Engineer: The target is arsenate reductase from Salinivirgaceae: MATTVLILSDKNETRSLILEGWLKYYAKSDAEITSAGLESGKLNLIAAKAMMEAVIDITKYKSKALDSLENDNFDHIITLTEEAHKLTLNKFPKAQIHHKPTLHPLNENDEDMEKLKKHRKTVNELEEYAMEFTHKHIRKLI

The starting binder is a nanobody, numbered sequentially along its chain: QVQLVESGGGLVQAGGSLRLSCAASGSVFSGNPMGWYRQAPGKQRELVAAIVGRDTLFYADSVKGRFTLSRDNAKNTVYLQMNSLKPEDTAVYYCNVRIFRRYWGQGTQVTVSS

Backbone model:
């Protein structure tokens, strides 16, 4: 029986989609990984570019709102923002809640190279988190 | 534990071709993301070509149409066929695979003279 994991952020455009990509890679078939936001949005293409530099393709991922999900029974919930974390505290009593505050890497005022640099940093940070999470809660990594 | 050995680099005139090989110590390329990267002196390492999924290929814009990635699972080897080479392609080329972490080869030098 596969472990169920929800990744929750504000809009499901950047950080949560990056982490979904990493968790799907490391967890393989041992977990069902879903990401969502408090609101839906659109995939951030800079995030997709940064993930492709790490050879993980998230270009087909879809942004979703939490309220649109058919399943609301999760073993684990990972919250990436304070607002998402507050929402989960009394709403998912059976889930183990994990709070990983993650800075939003997109600043529209940054030059293109700086935007990509910040996204690469987030990609690496969330890879490390995904490896640790997978090893501890889903399947041992060797 | 995982060993990758690149070969096939060398000196070539502009317009020429080289075929790089990346041989692995085991069957690591099936199912795992793999990429060819290059690093020119004073520049950051950049992704050149990759196998992202089972059959999905990615190429950097600077090499599309000139470079072709292929895999021979029986030999545990991945190839990068590089045609119409330009001086700008001069770099050390590295093979990489991701399993639980990144594994890199030692690199193979490609030098393209004008």
């Amino acid at each position: 029986m596969a472990t169920t994991v929800l990744i929750l952020s504000d809009k499901n455009e950047t950080r949560s989609l990056i982490l979904e990509g990493w968790l799907k890679y490391y967890a393989k078939s041992d977990a069902e990984i879903t990401s969502a936001g408090l609101e839906s949005g659109k995939l951030n293409l800079i995030a997709a570019k940064a993930m492709m530099e790490a050879v993980i393709d998230i270009t087909k991922y879809k942004s979703k709102a939490l309220d649109s999900l058919e399943n609301d029974n999760f073993d684990h919930i990972i919250t990436l923002t304070e607002e998402a974390h507050k929402l989960t505290l009394n709403k998912f009593p059976k889930a183990q809640i994990h709070h990983k505050p993650t800075l939003h890497p997109l600043n529209e005022n940054d030059e293109d190279m700086e935007k990509l640099k910040k996204h690469r940093k987030t990609v690496n940070e969330l890879e490390e988190y995904a490896m640790e999470f997978t090893h501890k809660h889903i399947r041992k990594l060797i | 534990q995982v060993q990758l050995v690149e070969s096939g680099g060398g000196l070539v005139q502009a317009g020429g071709s080289l075929r790089l090989s990346c041989a692995a110590s085991g069957s690591v390329f099936s199912g795992n993301p793999m990429g060819w990267y290059r690093q020119a002196p004073g520049k950051q390492r950049e992704l050149v070509a990759a196998i992202v999924g089972r059959d999905t290929l990615f190429y950097a814009d600077s090499v599309k149409g000139r470079f072709t990635l292929s895999r021979d699972n029986a030999k545990n080897t991945v190839y990068l066929q590089m045609n119409s080479l330009k001086p700008e392609d001069t770099a050390v080329y590295y093979c990489n695979v991701r399993i639980f972490r990144r594994y890199w080869g030692q690199g193979t030098q490609v030098t393209v003279s004008s």

Analyst: All the structures and binding outcomes here are computed, not measured.

Engineer: How would Ala50 to Val with Ile99 to Phe change the binder's engagement with the target?

Analyst: It weakens predicted engagement. Ala50 in CDR2 rests against the target's Val55, and the backbone of Ile99 in CDR3 hydrogen-bonds to the target's Tyr25. Both replacements are larger, so crowding is possible, but the variant has no reliable pose to show it.

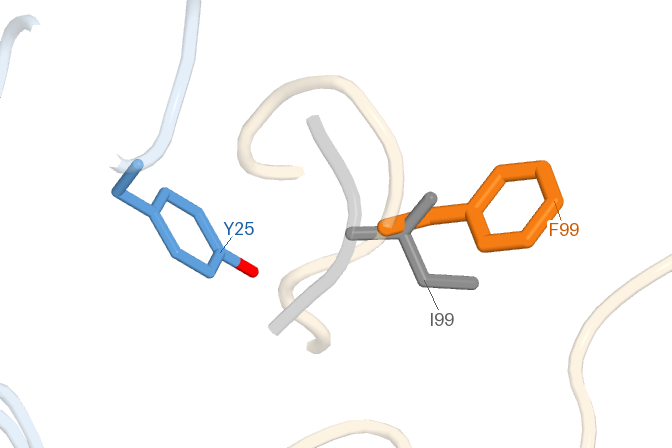
Ile99 to Phe near the target's Tyr25, with the old side chain gray, the new one orange and target residues blue. Throughout, dashed lines are the polar contacts of just the one model drawn; the text follows the consensus of the predictions, so the two can differ.

Engineer: Should I prioritize Pro33 to Ala with Arg98 to Phe?

Analyst: No, predicted binding falls. Pro33 in CDR1 sits against the target's Tyr25 and Val55. Arg98 in CDR3 lies along the target's Trp22 and Tyr25, hydrogen-bonds to Tyr25 through its backbone, and forms a salt bridge with the target's Glu127. Phenylalanine cannot supply that charge, though either mutation could explain the uncertain placement.

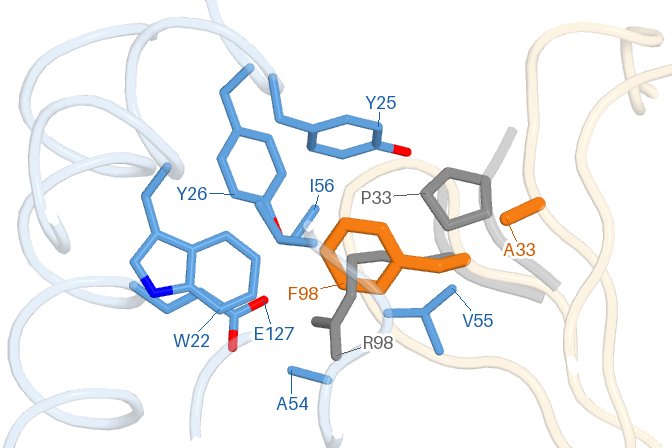
Arg98 to Phe and Pro33 to Ala, overlaid on the earlier pose near the target's Trp22, Tyr25, Val55 and Glu127.

Engineer: Is Phe100 to Val with Arg101 to Gly worth synthesizing for tighter binding?

Analyst: Yes, it is predicted to bind better and becomes the incumbent. In CDR3, Phe100 touches the target's Leu141 and Ile142, whereas valine touches Met131 and Leu141. Arg101 has no stable contact, but glycine's backbone hydrogen-bonds to the target's Tyr26, perhaps because it bends more freely. The gain comes despite the binder's Ile99 losing its hydrogen bond and Val52 slipping from the target's Val55.

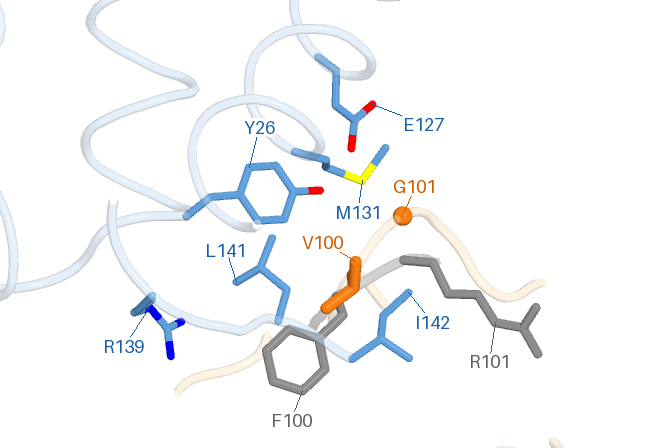
Phe100 to Val and Arg101 to Gly near the target's Tyr26, Met131, Leu141 and Ile142.

Engineer: Is binding diminished by Val52 to Pro with Leu57 to Ile?

Analyst: Yes, predicted binding is diminished, and no dependable pose emerges. In CDR2, Val52 only grazes the target's Val55, while Leu57 nestles against its Met52 and Val55. Proline may distort the loop, or isoleucine's earlier branch may fit that hydrophobic patch poorly.

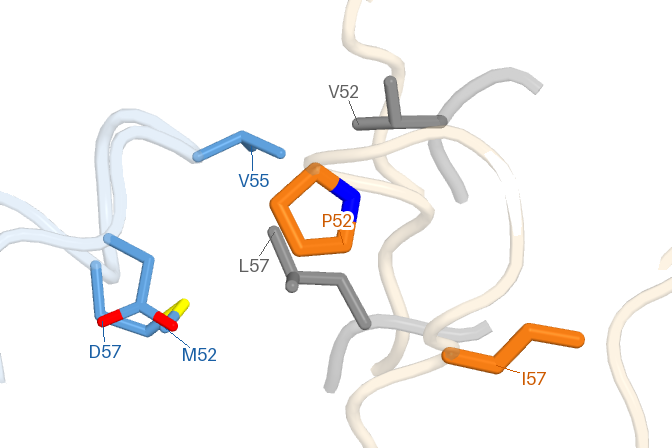
Val52 to Pro and Leu57 to Ile, overlaid on the earlier pose near the target's Met52, Val55 and Asp57.

Engineer: Assess whether Arg98 to Lys with Gly101 to Gln gains or loses affinity.

Analyst: It is predicted to lose a great deal, and its placement is unclear. In the incumbent, Arg98 also hydrogen-bonds to the backbone of the target's Ala54. Lysine keeps the charge but lacks arginine's broad hydrogen-bonding head, while glutamine may hinder the backbone bond from Gly101 to the target's Tyr26.

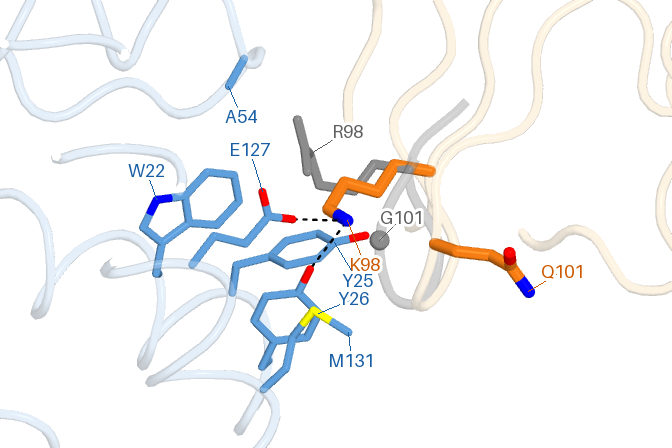
Arg98 to Lys and Gly101 to Gln near the target's Trp22, Tyr25, Tyr26, Ala54 and Glu127.

Engineer: Can Gly101 to Arg with Arg102 to Lys out-bind the incumbent?

Analyst: No, it falls short in the predictions, with no trustworthy pose. Arg102 in CDR3 only brushes the target's Glu53, Ala54 and Asn124. Restoring Arg101 seems the likelier problem, since it made no bond to the target's Tyr26 in the starting design.

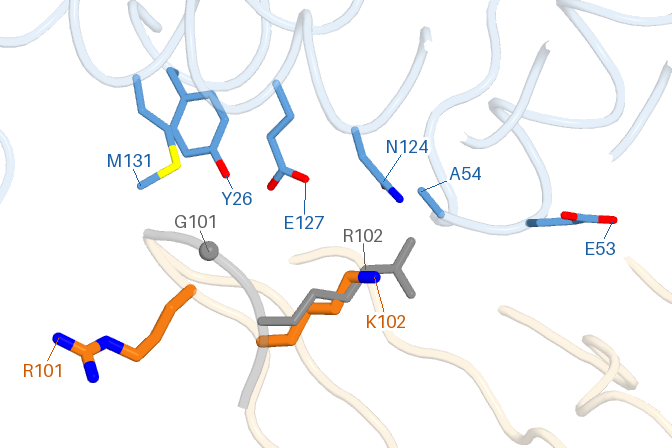
Gly101 to Arg and Arg102 to Lys near the target's Tyr26, Glu53, Ala54 and Asn124.

Engineer: How would Arg98 to Tyr with Arg102 to Lys change engagement?

Analyst: It sharply weakens predicted engagement and leaves the pose unresolved. Tyrosine could lie against aromatic rings, but cannot replace the salt bridge to the target's Glu127. That probably matters more than altering the marginal contacts of Arg102.

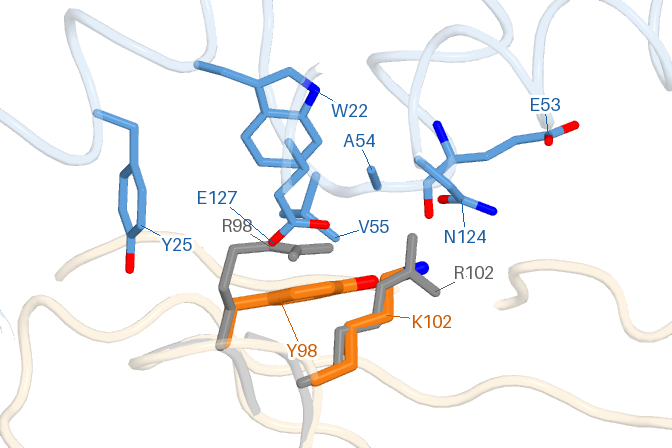
Arg98 to Tyr and Arg102 to Lys, overlaid on the earlier pose near the target's Trp22, Tyr25, Glu53 and Glu127.

Engineer: Should I prioritize Asn32 to Ile with Leu57 to Val?

Analyst: No, predicted binding falls steeply. Asn32 in CDR1, hydrogen-bonded to the target's Tyr25 at the start, only skims it in the incumbent. Isoleucine removes that polar group, and valine may be too short to cover the target's Met52 and Val55. Without a credible pose, both explanations are tentative.

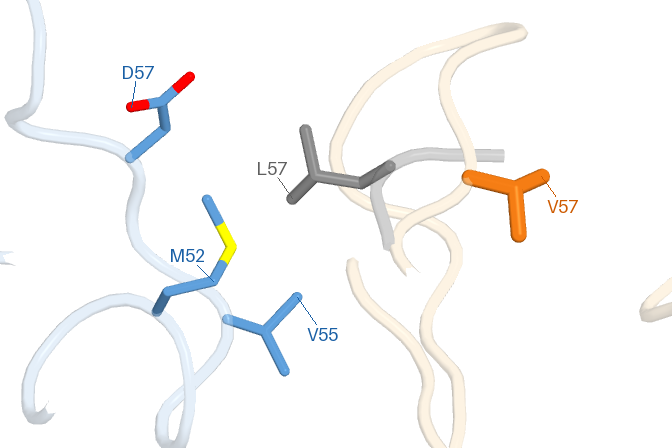
Leu57 to Val near the target's Met52, Val55 and Asp57.

Engineer: Is Asn32 to Ala with Arg98 to Ala worth synthesizing?

Analyst: No, it is expected to bind far worse, and finds no convincing placement. Asn32 has little contact to lose. Trimming Arg98, however, removes both the charge facing the target's Glu127 and the long side chain lying along its Trp22 and Tyr25.

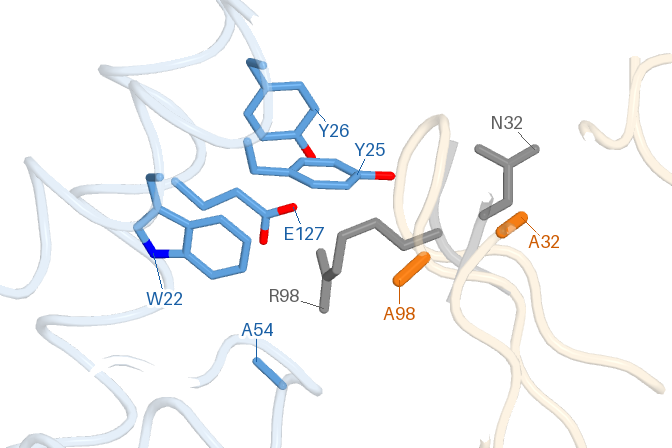
Arg98 to Ala and Asn32 to Ala, overlaid on the earlier pose near the target's Trp22, Tyr25 and Glu127.

Engineer: Is binding diminished by Leu57 to Ala with Gly101 to Trp?

Analyst: Yes, in the predictions, and the pose is uncertain. Alanine offers less surface to the target's Met52 and Val55, while tryptophan adds bulk where the binder's backbone approaches the target's Tyr26. Either could be costly.

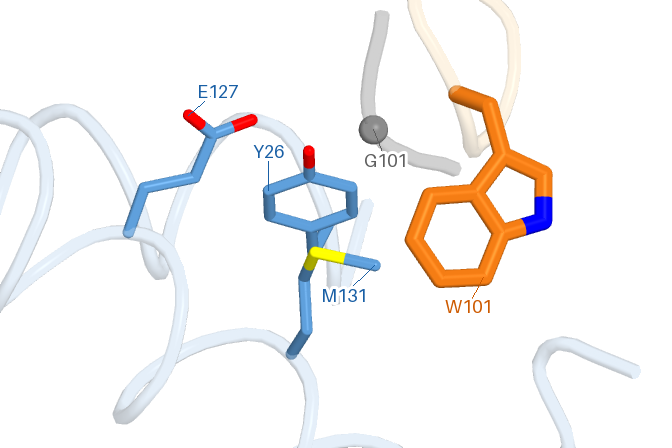
Gly101 to Trp near the target's Tyr26, Glu127 and Met131.

Engineer: Assess Arg98 to His with Val100 to Met for affinity.

Analyst: It is predicted to lose affinity. Histidine is shorter than arginine and mostly neutral, a poor partner for the target's Glu127. Methionine keeps the hydrophobic character that valine presents to the target's Met131 and Leu141, but no reliable pose shows whether it fits.

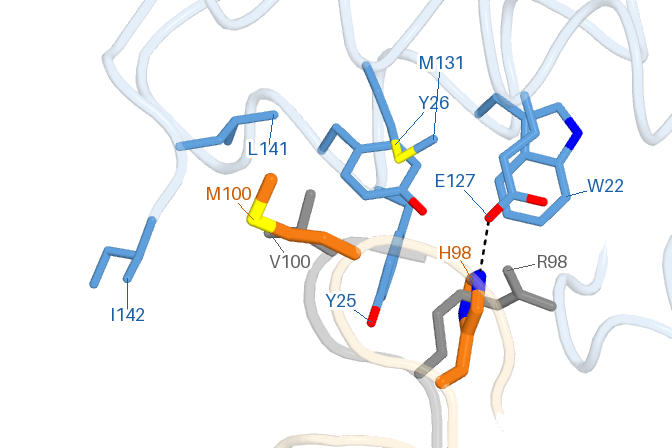
Arg98 to His and Val100 to Met near the target's Tyr25, Glu127, Met131 and Leu141.

Engineer: Can Pro33 to Lys with Val100 to Leu out-bind the incumbent?

Analyst: No, its predicted binding is weaker and its placement doubtful. Lysine puts a long, charged side chain where proline meets the target's Tyr25 and Val55. Leucine is a milder change beside the target's Met131 and Leu141, though this pairing cannot separate their effects.

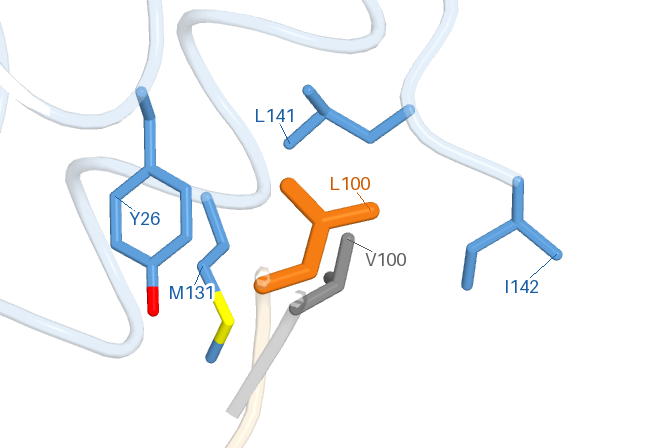
Val100 to Leu, overlaid on the earlier pose near the target's Tyr26, Met131, Leu141 and Ile142.

Engineer: How would Arg98 to Asn with Arg102 to Tyr change engagement?

Analyst: Predicted engagement weakens greatly, with no settled pose. Asparagine can hydrogen-bond, but lacks the reach and charge that let Arg98 link the target's Ala54 and Glu127. The effect of tyrosine at the lightly engaged position 102 is unclear.

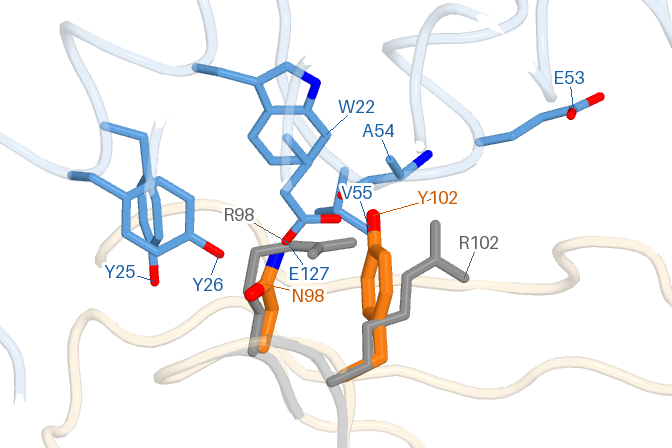
Arg98 to Asn and Arg102 to Tyr, overlaid on the earlier pose near the target's Tyr25, Glu53, Ala54 and Glu127.

Engineer: Should I prioritize Val100 to Leu with Arg102 to Gln?

Analyst: Yes, predicted binding rises, and this becomes the incumbent. Leucine keeps contact with the target's Leu141 and trades Met131 for Tyr26. Gln102 has no lasting contact where arginine had only faint ones. Leucine's longer reach may help, though neither mutation is isolated. Its presence here also suggests that Lys33 was the liability in the earlier pairing.

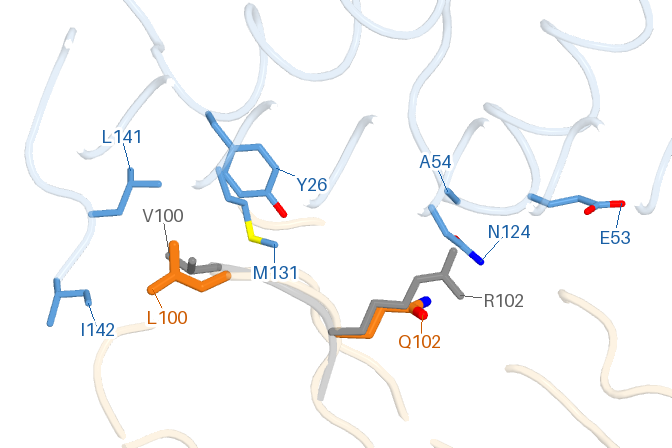
Val100 to Leu and Arg102 to Gln near the target's Tyr26, Glu53, Met131 and Leu141.

Engineer: Is Pro33 to Asn with Phe58 to Tyr worth synthesizing?

Analyst: Yes, it is predicted to bind far better and takes over as the incumbent. Asn33 keeps proline's contacts with the target's Tyr25 and Val55. It adds a hydrogen bond from its own backbone to Tyr25, and another to the backbone of Val55. Proline has neither a backbone NH nor a polar side chain, which may explain the gain, although Tyr58 could contribute.

That CDR2 tyrosine rests on the target's Met52, as phenylalanine did. The binder's framework Leu47 now reaches Met52 too, while Leu100 leaves the target's Tyr26.

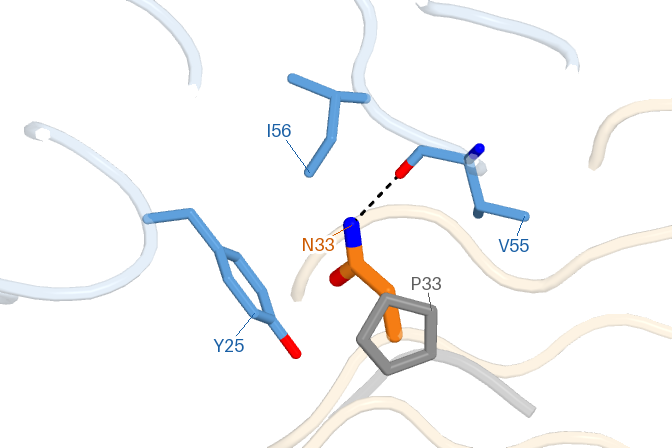
Pro33 to Asn near the target's Tyr25, Val55 and Ile56.

Engineer: Is binding diminished by Tyr58 to Phe with Gly101 to Met?

Analyst: Yes, predicted binding is greatly diminished. The pose shifts, Phe58 loses the target's Met52, and Met101 makes no bond to its Tyr26. Arg98 also lets go of the target's Ala54. Since phenylalanine reached Met52 in earlier designs, I suspect that replacing glycine drives the shift, though the lost hydroxyl may matter too.

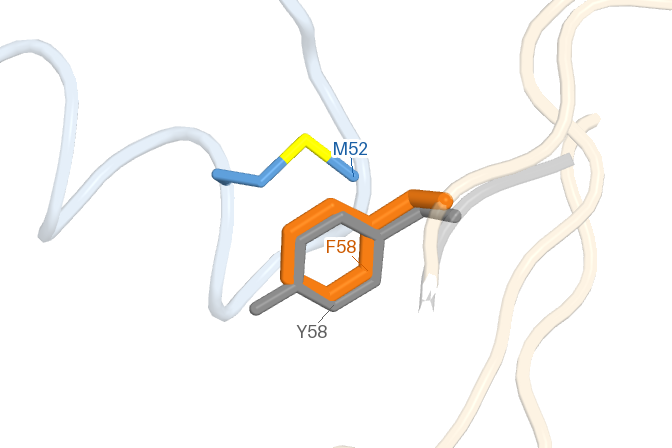
Tyr58 to Phe near the target's Met52.

Engineer: Assess Tyr58 to Arg with Arg98 to Lys for affinity.

Analyst: It is predicted to lose heavily. Arg58 keeps contact with the target's Met52 and gains a salt bridge to its Asp57. Lys98 retains the contacts with the target's Trp22 and Tyr25, but loses those with Glu127 and Ala54, and Gly101 loses its bond to the target's Tyr26. The new salt bridge apparently cannot offset the disruption around CDR3.

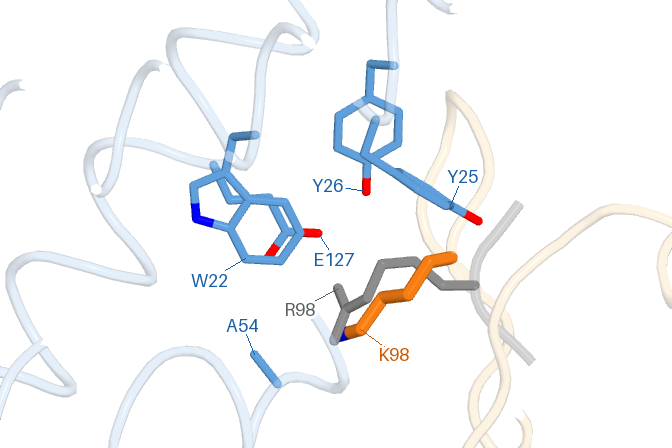
Arg98 to Lys near the target's Trp22, Tyr25, Tyr26, Ala54 and Glu127.

Engineer: Which design comes out best overall?

Analyst: It carries Pro33 to Asn, Phe58 to Tyr, Phe100 to Leu, Arg101 to Gly and Arg102 to Gln. It is predicted to bind far better than the start, with a confidently modelled interface: QVQLVESGGGLVQAGGSLRLSCAASGSVFSGNNMGWYRQAPGKQRELVAAIVGRDTLYYADSVKGRFTLSRDNAKNTVYLQMNSLKPEDTAVYYCNVRILGQYWGQGTQVTVSS

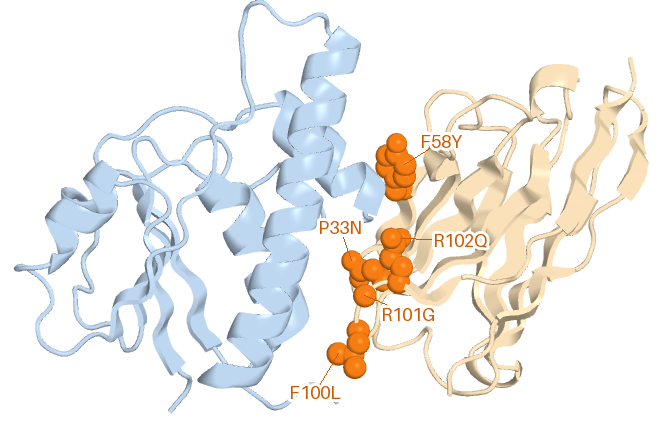
The final complex, with the target pale blue, the binder pale orange and side chains that differ from the start as orange spheres.

Engineer: What does this target want from a binder?

Analyst: The predictions favor arginine at binder position 98, lying along the target's helical Trp22 and Tyr25 while bonding to Glu127 and the Ala54 backbone. They favor asparagine at 33, bridging the target's Tyr25 and Val55, and glycine at 101, whose backbone meets the target's Tyr26. Position 100 suits a medium hydrophobic side chain such as leucine, against the target's Leu141 and Ile142.

The target's Met52 and Val55 are best covered by nonpolar surface, supplied by the binder's Leu47, Ala50, Val52 and the ring of Tyr58. The binder's framework Tyr37 adds a hydrogen bond to the backbone of the target's Glu53, and position 102 needs no steady contact.

The predictions argue against replacing the binder's Arg98, even with lysine, adding a side chain at 101, putting lysine at 33, or shortening or reshaping Leu57. Because every mutation comes with a partner, these preferences are inferences, firmest at 98 and 101, where the pattern recurs.